# Nanobody mutations at a helix-and-loop surface of Spx

The target is Spx, a regulatory protein from Lactococcus. The site is a patch of helices and adjoining loops, offering both hydrophobic side chains and exposed backbone to the binder, a nanobody.

Target sequence: MLKIYTISSNQETKEAERWLYAHKVKFIEVDLLKELVSTEEILRIVSLTEHGVEEIVETETRAYTRLNLNFKDLKLEDFMELLEENATLLKVPLMLDEKQLQIGFDEDKMQRFLEKPSKKVTDLEQQEMHTG

Starting nanobody: QWQLVESGGGLVQAGGSLRLSCTASGFTFDNYRMGWYRQTAGNEREWVAFIILSRFTIYADSVKGRFTISRDNAKNTVYLQMNSLKPEDTAVYYCAAEDVFNPSETHWGQGTPVTVSS

Modelled complex:
Amino acid sequence: MLKIYTISSNQETKEAERWLYAHKVKFIEVDLLKELVSTEEILRIVSLTEHGVEEIVETETRAYTRLNLNFKDLKLEDFMELLEENATLLKVPLMLDEKQLQIGFDEDKMQRFLEKPSKKVTDLEQQEMHTG
Amino acid sequence: QWQLVESGGGLVQAGGSLRLSCTASGFTFDNYRMGWYRQTAGNEREWVAFIILSRFTIYADSVKGRFTISRDNAKNTVYLQMNSLKPEDTAVYYCAAEDVFNPSETHWGQGTPVTVSS
């Protein structure tokens, strides 16, 4: 089951959700202000990063600045504890299933969540998918 | 000095089992995602299984339920137990250590060949 992690109402999250609805991808929204994220889920997120764990951290918040992190000296277990205690440090929207991670709204990358090859849709997007 | 040494590959009949081992030496790798990849001739390497912090594992759909990755931190060794082997599992299996903070510095073993005969 796909989960979309968000902090309150967020325009980029709404864009991602509209795309998921339009492509009939079922998902569960998880508000990081209201729900704890399990250690296992955080480990899954960390294990699926493509460009290092810094890519999942929102660095433009006061919460981040107060922590004064130095990723070069950070141990993974300490980083895990930090996220467990401060899950709102995660960039949102963050989309996760059993084996795939997507950070932010990106139509090309989000194709990875489609269960089948895209059906032919008669809308404008079909024109972009034609073979030349 | 980083070193990954793989062992346990070989020839096995379909339906059989093999256990691959990968021993890391030369450093402490607490910040690493350990994993197995495999490669058939003419194809790109594909991931098979990952393990992080000895507690979280993830598997490719093609091996889920048949393969088990595990790690012994005291021995700096990662294992891949391969059960119910199929001819399509035939490949060279590579151990990888990927730094979760800087994955561009992935370290690879030399590979161990596995052949599953029908």
């Amino acid at each position: 089951m796909l989960k979309i992690y968000t902090i309150s109402s967020n325009q980029e999250t709404k864009e991602a959700e509209r795309w998921l609805y339009a492509h009939k991808v079922k998902f569960i929204e998880v508000d990081l202000l209201k729900e704890l994220v399990s250690t296992e889920e955080i480990l899954r997120i960390v294990s699926l990063t493509e460009h290092g764990v810094e890519e999942i951290v929102e660095t433009e918040t006061r919460a981040y600045t107060r922590l004064n992190l130095n990723f070069k000296d950070l141990k993974l277990e300490d980083f895990m504890e930090l996220l467990e205690e401060n899950a709102t440090l995660l960039k949102v929207p963050l989309m996760l299933d059993e084996k795939q991670l997507q950070i932010g709204f990106d139509e090309d990358k989000m194709q990875r969540f489609l269960e089948k090859p895209s059906k032919k849709v008669t809308d404008l997007e079909q024109q972009e998918m034609h073979t030349g | 000095q980083w070193q990954l040494v793989e062992s346990g590959g070989g020839l096995v009949q379909a339906g059989g089992s093999l256990r691959l081992s990968c021993t890391a030496s030369g450093f402490t790798f607490d910040n690493y995602r350990m994993g197995w990849y495999r490669q058939t001739a003419g194809n790109e390497r594909e991931w098979v299984a990952f393990i992080i912090l000895s507690r979280f594992t993830i598997y490719a759909d093609s091996v889920k339920g048949r393969f088990t990755i595990s790690r012994d931190n005291a021995k700096n060794t990662v294992y891949l137990q391969m059960n119910s082997l199929k001819p399509e599992d035939t490949a060279v299996y590579y151990c990888a250590a990927e730094d979760v903070f800087n994955p561009s510095e992935t370290h690879w073993g030399q590979g161990t060949p596995v052949t599953v005969s029908s």

Residues are numbered sequentially along each chain, not by an antibody scheme. All structures and effects on binding here come from computation, not experiment.

In the starting model, the binder's CDR1 reaches target Ser47 and Leu74 to Leu76, CDR2 lies against the helices carrying Leu43 and Glu77, and CDR3 covers the surface around Val53. This design is the current lead until a variant outranks it.

1. R33Q lowers the predicted affinity. In CDR1, Arg33 rests against target Ser47 and hydrogen-bonds to its backbone. Glutamine is shorter and uncharged, so it may fail to reach, but the variant cannot be placed reliably enough to tell. Arg33 stays.

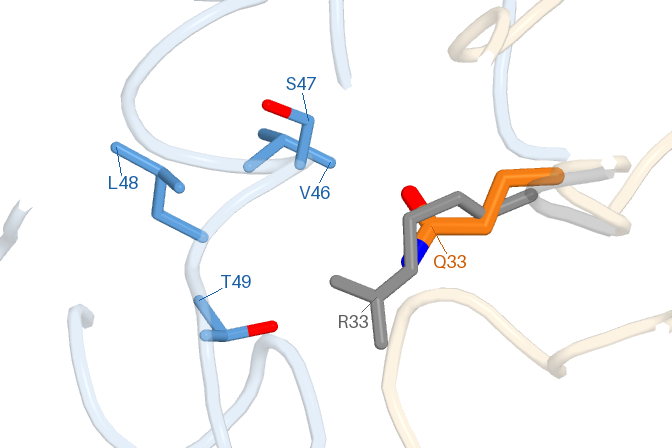
R33Q beside target Val46 to Thr49, with the old side chain gray, the new one orange and target residues blue. Dashes in these pictures mark polar contacts in a single prediction; some don't hold up in repeat predictions, and the text doesn't count them.

2. Following P103Y, the complex is predicted to be more stable. Pro103 in CDR3 simply leans on target His51 and Gly52. Tyrosine keeps those contacts, hydrogen-bonds to the backbone of target Val46 and pairs its own main chain with that of His51. Nearby, binder Phe101 gains backbone hydrogen bonds with target Val53 and Glu54, although binder Phe56 and Val100 lose their packing against Glu40 and Val53, respectively. Proline has no amide hydrogen and restricts the backbone, so replacing it plausibly lets CDR3 pair better with the target. This design becomes the current lead.

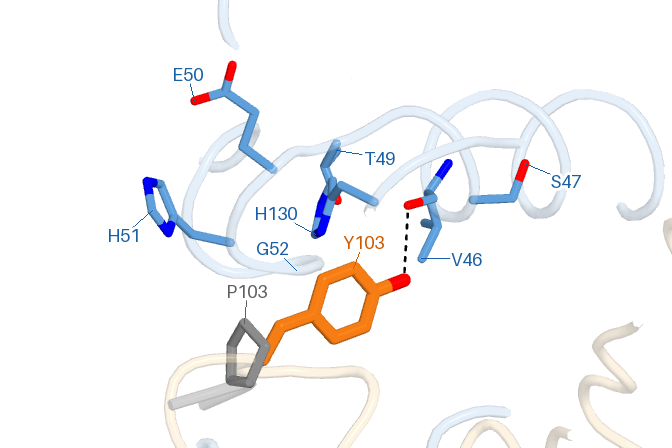
P103Y with target Val46, His51 and Gly52.

3. Introduced into the binder, R33Y severely compromises the computed affinity. Arg33 only grazes target Ser47 in the current lead, and the tyrosine variant has no dependable binding geometry. A rigid ring may fit poorly where a flexible cation sat, but so light a contact does not explain so large a loss.

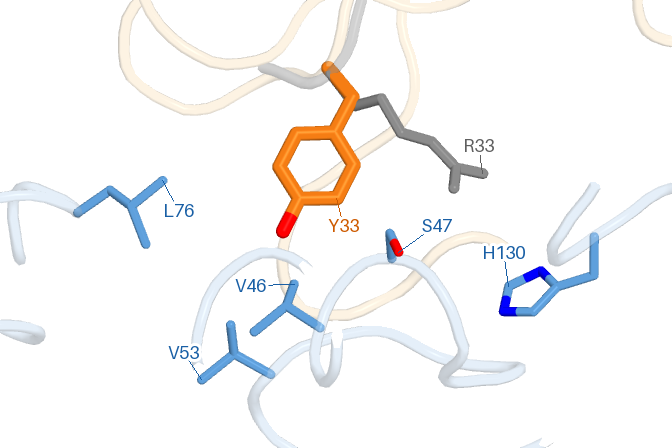
R33Y with target Val46, Ser47, Val53, Leu76 and His130.

4. The binder bearing N102H is predicted to engage Spx far less tightly than the current lead does. Asn102 in CDR3 just brushes target His51, Gly52 and Glu54. The variant's placement is uncertain, so it is only an inference that the larger imidazole disturbs the backbone pairing on either side.

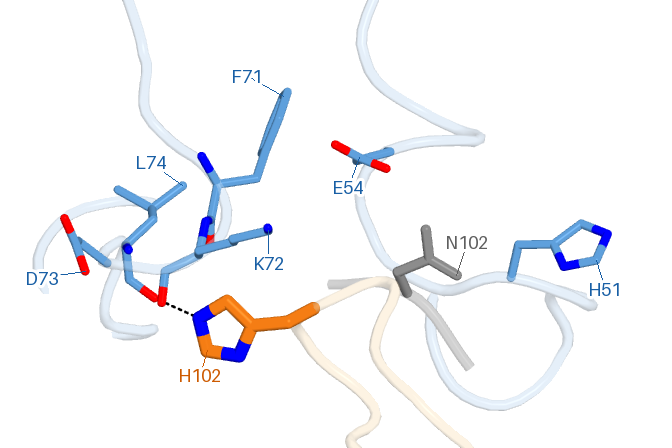
N102H near target His51, Glu54 and Phe71.

5. If the binder takes on F101V, its engagement is expected to be badly impaired. Phe101 in CDR3 nestles among target Val53, Phe71, Leu74, Lys75, Leu76 and Phe79, while its backbone pairs with Val53 and Glu54. No convincing complex emerges with valine, which is hydrophobic but probably too small to fill this largely nonpolar pocket.

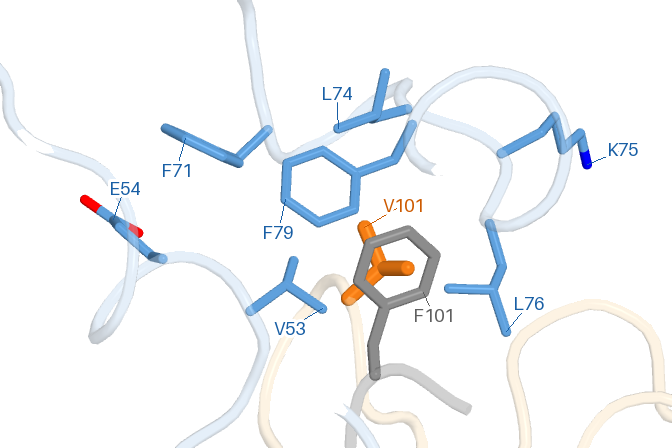
F101V among target Val53, Phe71, Leu74, Leu76 and Phe79.

6. R33Q, now in the Tyr103 background, sends the predicted affinity sharply down. Again the variant cannot be positioned with confidence. The penalty is larger than in the starting design even though binder Arg33 now hardly meets target Ser47, so direct contacts are a poor guide to its value.

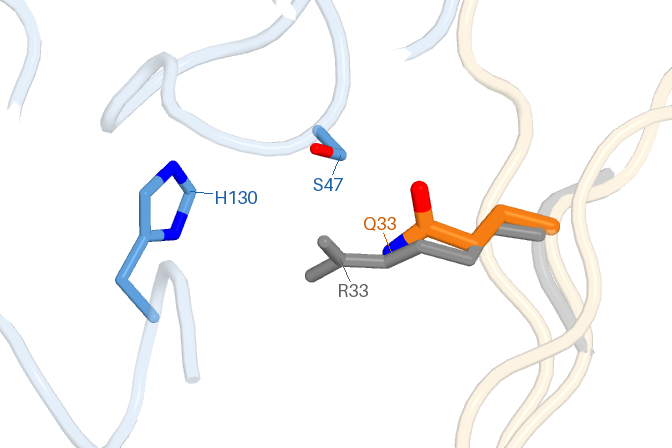
R33Q with target Ser47 and His130.

7. Following L53M, the modelled complex is more stable. Leu53 in CDR2 sits against target Leu43, Leu76 and Glu77; methionine retains these and also reaches Met80. Its longer, unbranched side chain seems better able to extend across the hydrophobic surface between the helices. The current lead now carries P103Y/L53M.

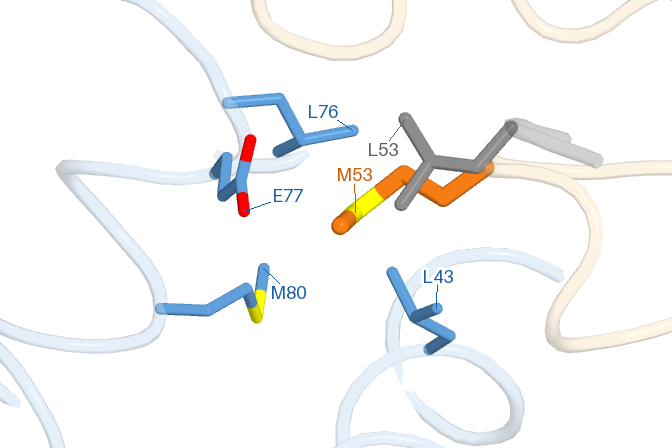
L53M against target Leu43, Leu76, Glu77 and Met80.

8. The reversion Y103P gives a much poorer predicted affinity. Proline still contacts target His51 and Gly52, but the hydrogen bonds to Val46 and His51 disappear, as does the backbone bond from binder Phe101 to target Val53. Packing shifts elsewhere, with binder Phe56 regaining target Glu40 and binder Arg55 leaving Thr39, for example. That rearrangement apparently cannot replace the hydrogen bonding.

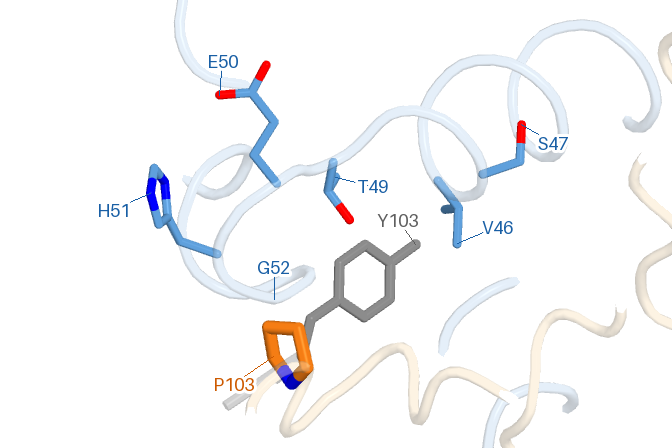
Y103P beside target Val46 and Glu50 to Gly52.

9. With Y103G, the binder is expected to hold Spx much less tightly than the current lead does. Glycine removes the side chain from a residue that lies along target Glu50, His51 and Gly52 and bonds to Val46. It may also loosen CDR3, though there is no trustworthy model of the complex to check.

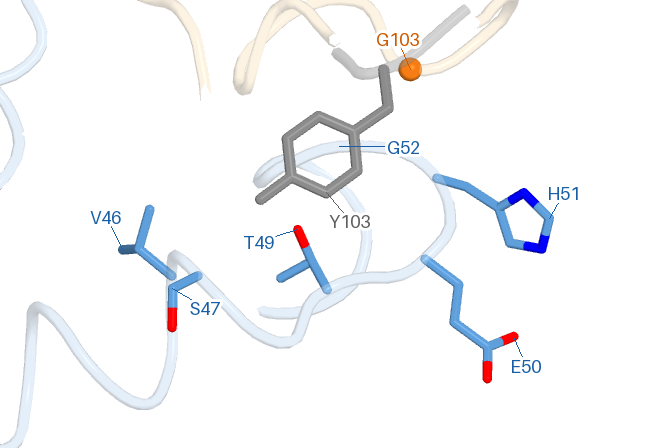
Y103G with target Val46, Glu50, His51 and Gly52.

10. If the binder takes on Y103L, its modelled engagement is greatly impaired. Leucine offers bulk, but its side chain cannot donate a hydrogen bond to the backbone of target Val46. Its contacts remain uncertain, yet the result suggests that hydrophobicity alone is insufficient here.

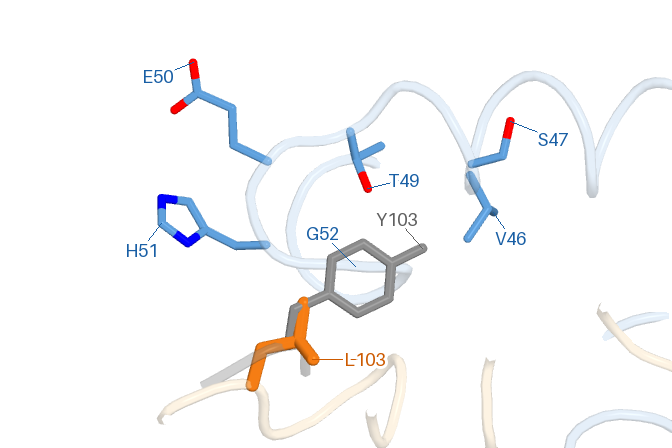
Y103L near target Val46, Ser47 and His51.

11. R33N brings a steep fall in predicted affinity. The short amide replaces an arginine that merely skims target Ser47, and no reliable bound arrangement is found. Glutamine, tyrosine and asparagine all lack arginine's charge and full reach; either could matter, and these designs do not separate them.

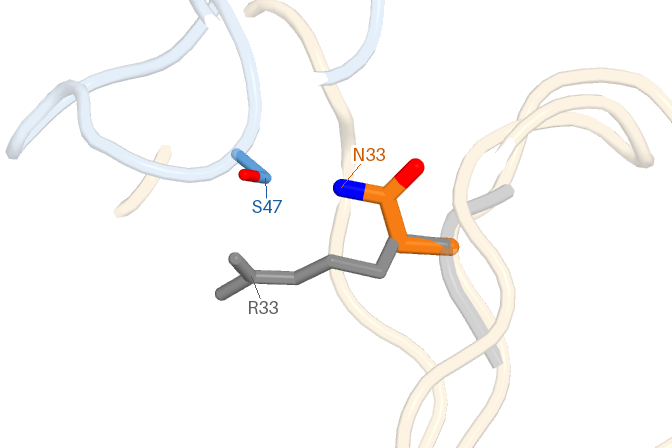
R33N beside target Ser47.

12. Following I58N, the computed stability of the complex rises. Neither residue at this CDR2 position makes a lasting contact with Spx, but binder Phe50 now settles against target Ser47. The benefit is presumably indirect, perhaps because the polar replacement lets neighboring side chains adjust. I58N joins P103Y/L53M in the current lead.

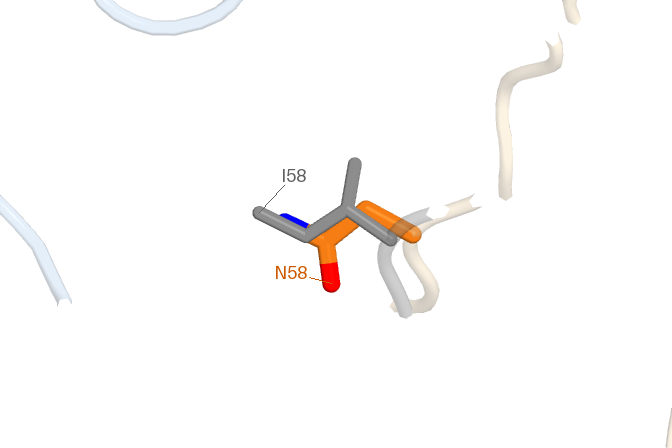
I58N, with no target residue close enough to be drawn.

13. Introduced into CDR1, N31I greatly weakens the predicted affinity. Asn31 hydrogen-bonds to the backbone of target Leu74 and Leu76 and lies against Lys75 and Leu76. The variant's position is unresolved, but an isoleucine side chain cannot make those bonds, which probably accounts for the loss.

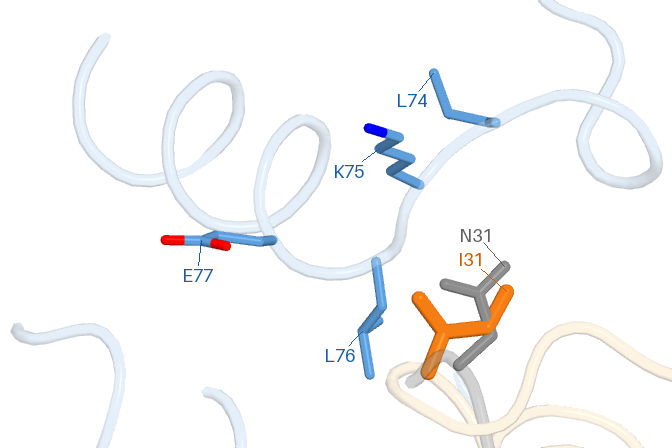
N31I alongside target Leu74 to Glu77.

14. The binder bearing Y103D engages Spx far less tightly than the current lead in the calculations, and finds no well-defined placement. Tyr103 bonds to the backbone of target Val46 and His51. Aspartate is short, has no side-chain donor when ionized, and may be repelled by backbone carbonyls and nearby target Glu50.

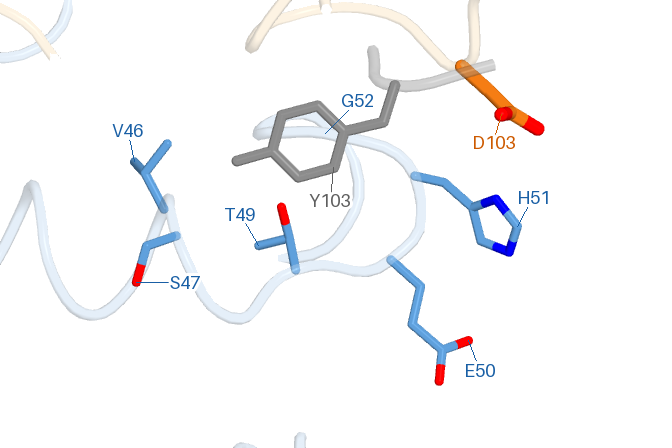
Y103D near target Val46, Glu50 and His51.

15. If the binder takes on F50N, binding is expected to suffer heavily. Phe50 in CDR2 leans on target Ser47, whereas asparagine makes no persistent contact, and binder Met53 also loses touch with target Met80. The ring may therefore support the surrounding CDR2 surface as well as meeting Spx itself.

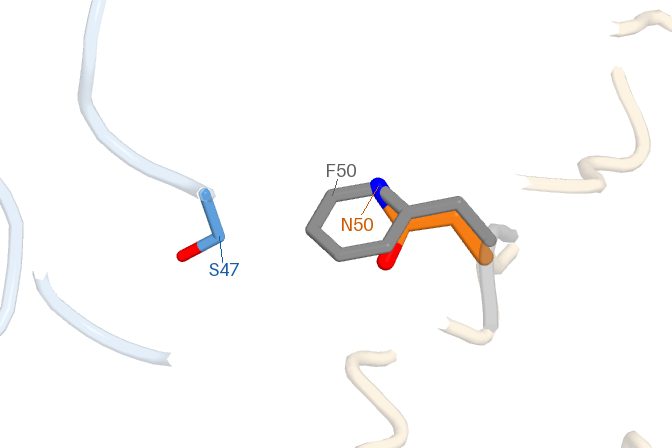
F50N next to target Ser47.

16. Y103K reduces the predicted affinity, though less than the earlier replacements of Tyr103. Lysine keeps the backbone pairing with target His51, hydrogen-bonds to the backbone of Val46, Ser47 and Thr49, and bonds to the Thr49 side chain. However, binder Phe101 loses its backbone bonds to target Val53 and Glu54, binder Phe56 leaves Ser47, and binder Asp30 approaches the like-charged target Glu77. The local gains seem to be outweighed by these costs.

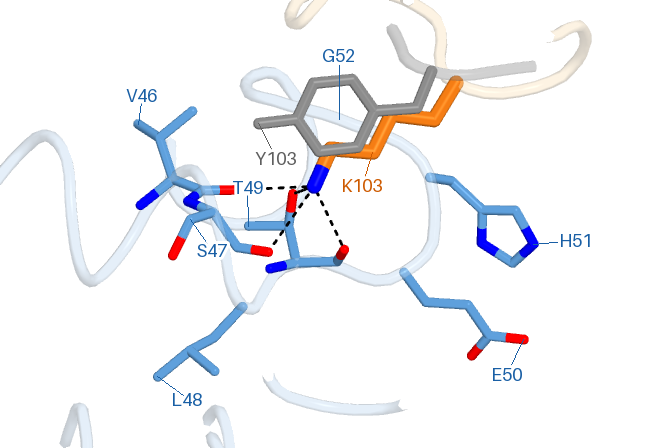
Y103K along target Val46 to Gly52.

17. Following Y103N, the modelled complex is less stable. Asparagine preserves the main-chain pairing and packing with target His51, which may limit the damage. It gives up the bond to Val46 and the contact with Gly52, probably for lack of reach, and binder Phe56 again parts from target Ser47.

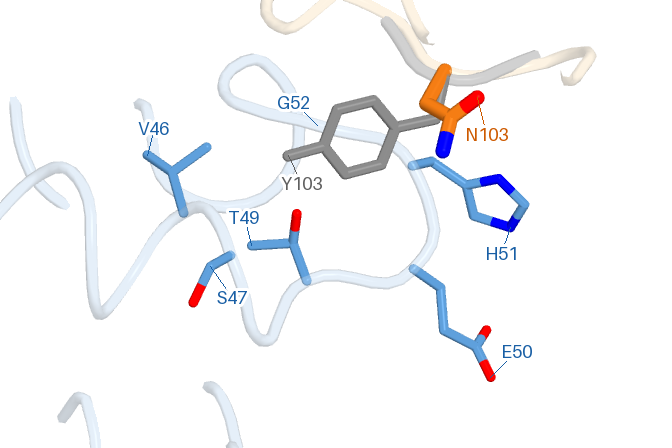
Y103N with target Val46, His51 and Gly52.

18. Introduced into CDR2, M53V leaves the computed affinity severely compromised. Met53 spans target Leu43, Leu76, Glu77 and Met80, while valine only brushes the leucines. Binder Asn31, Ile52 and Arg55 also lose packing against target Leu76, Leu43 and Thr39, respectively, although binder Tyr103 picks up Glu50. The order of methionine over leucine, with valine far behind methionine, suggests that reach matters. Met53 stays.

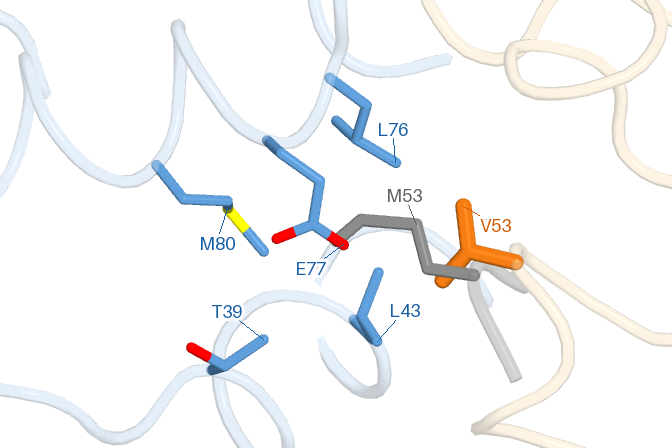
M53V facing target Leu43, Leu76, Glu77 and Met80.

The best design overall is design 12, carrying L53M/I58N/P103Y. It ranks far above the start in predicted binding, and its interface is modelled with confidence.

Final sequence: QWQLVESGGGLVQAGGSLRLSCTASGFTFDNYRMGWYRQTAGNEREWVAFIIMSRFTNYADSVKGRFTISRDNAKNTVYLQMNSLKPEDTAVYYCAAEDVFNYSETHWGQGTPVTVSS

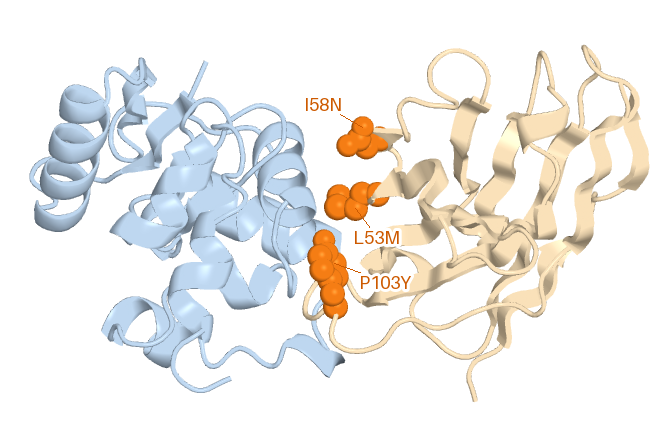
The whole final complex, with Spx pale blue, the nanobody pale orange and the side chains of L53M/I58N/P103Y as orange spheres.

The predictions favor a binder that fills the hydrophobic patch around target Leu76, with an aromatic Phe101 beside target Phe71 and Phe79 and a long, flexible Met53 reaching target Met80. Around that patch they favor hydrogen bonds to the target's backbone, from Asn31, Tyr103 and the CDR3 main chain. Binder Ile52, Phe56 and Arg55 cover the helix carrying target Leu43, with Arg55 forming a salt bridge to Glu40, though none of these is tested by mutation.

The models also prefer Arg33, Phe50, Asn58 and Asn102 in the binder, despite modest or absent direct contacts. They argue against shrinking positions 53 or 101 to valine, giving up the amide at 31 for isoleucine, or placing proline, glycine, leucine or aspartate at 103. Even extra hydrogen bonds at 103 appear to be a poor trade when the rest of CDR3 loses backbone pairing with Spx.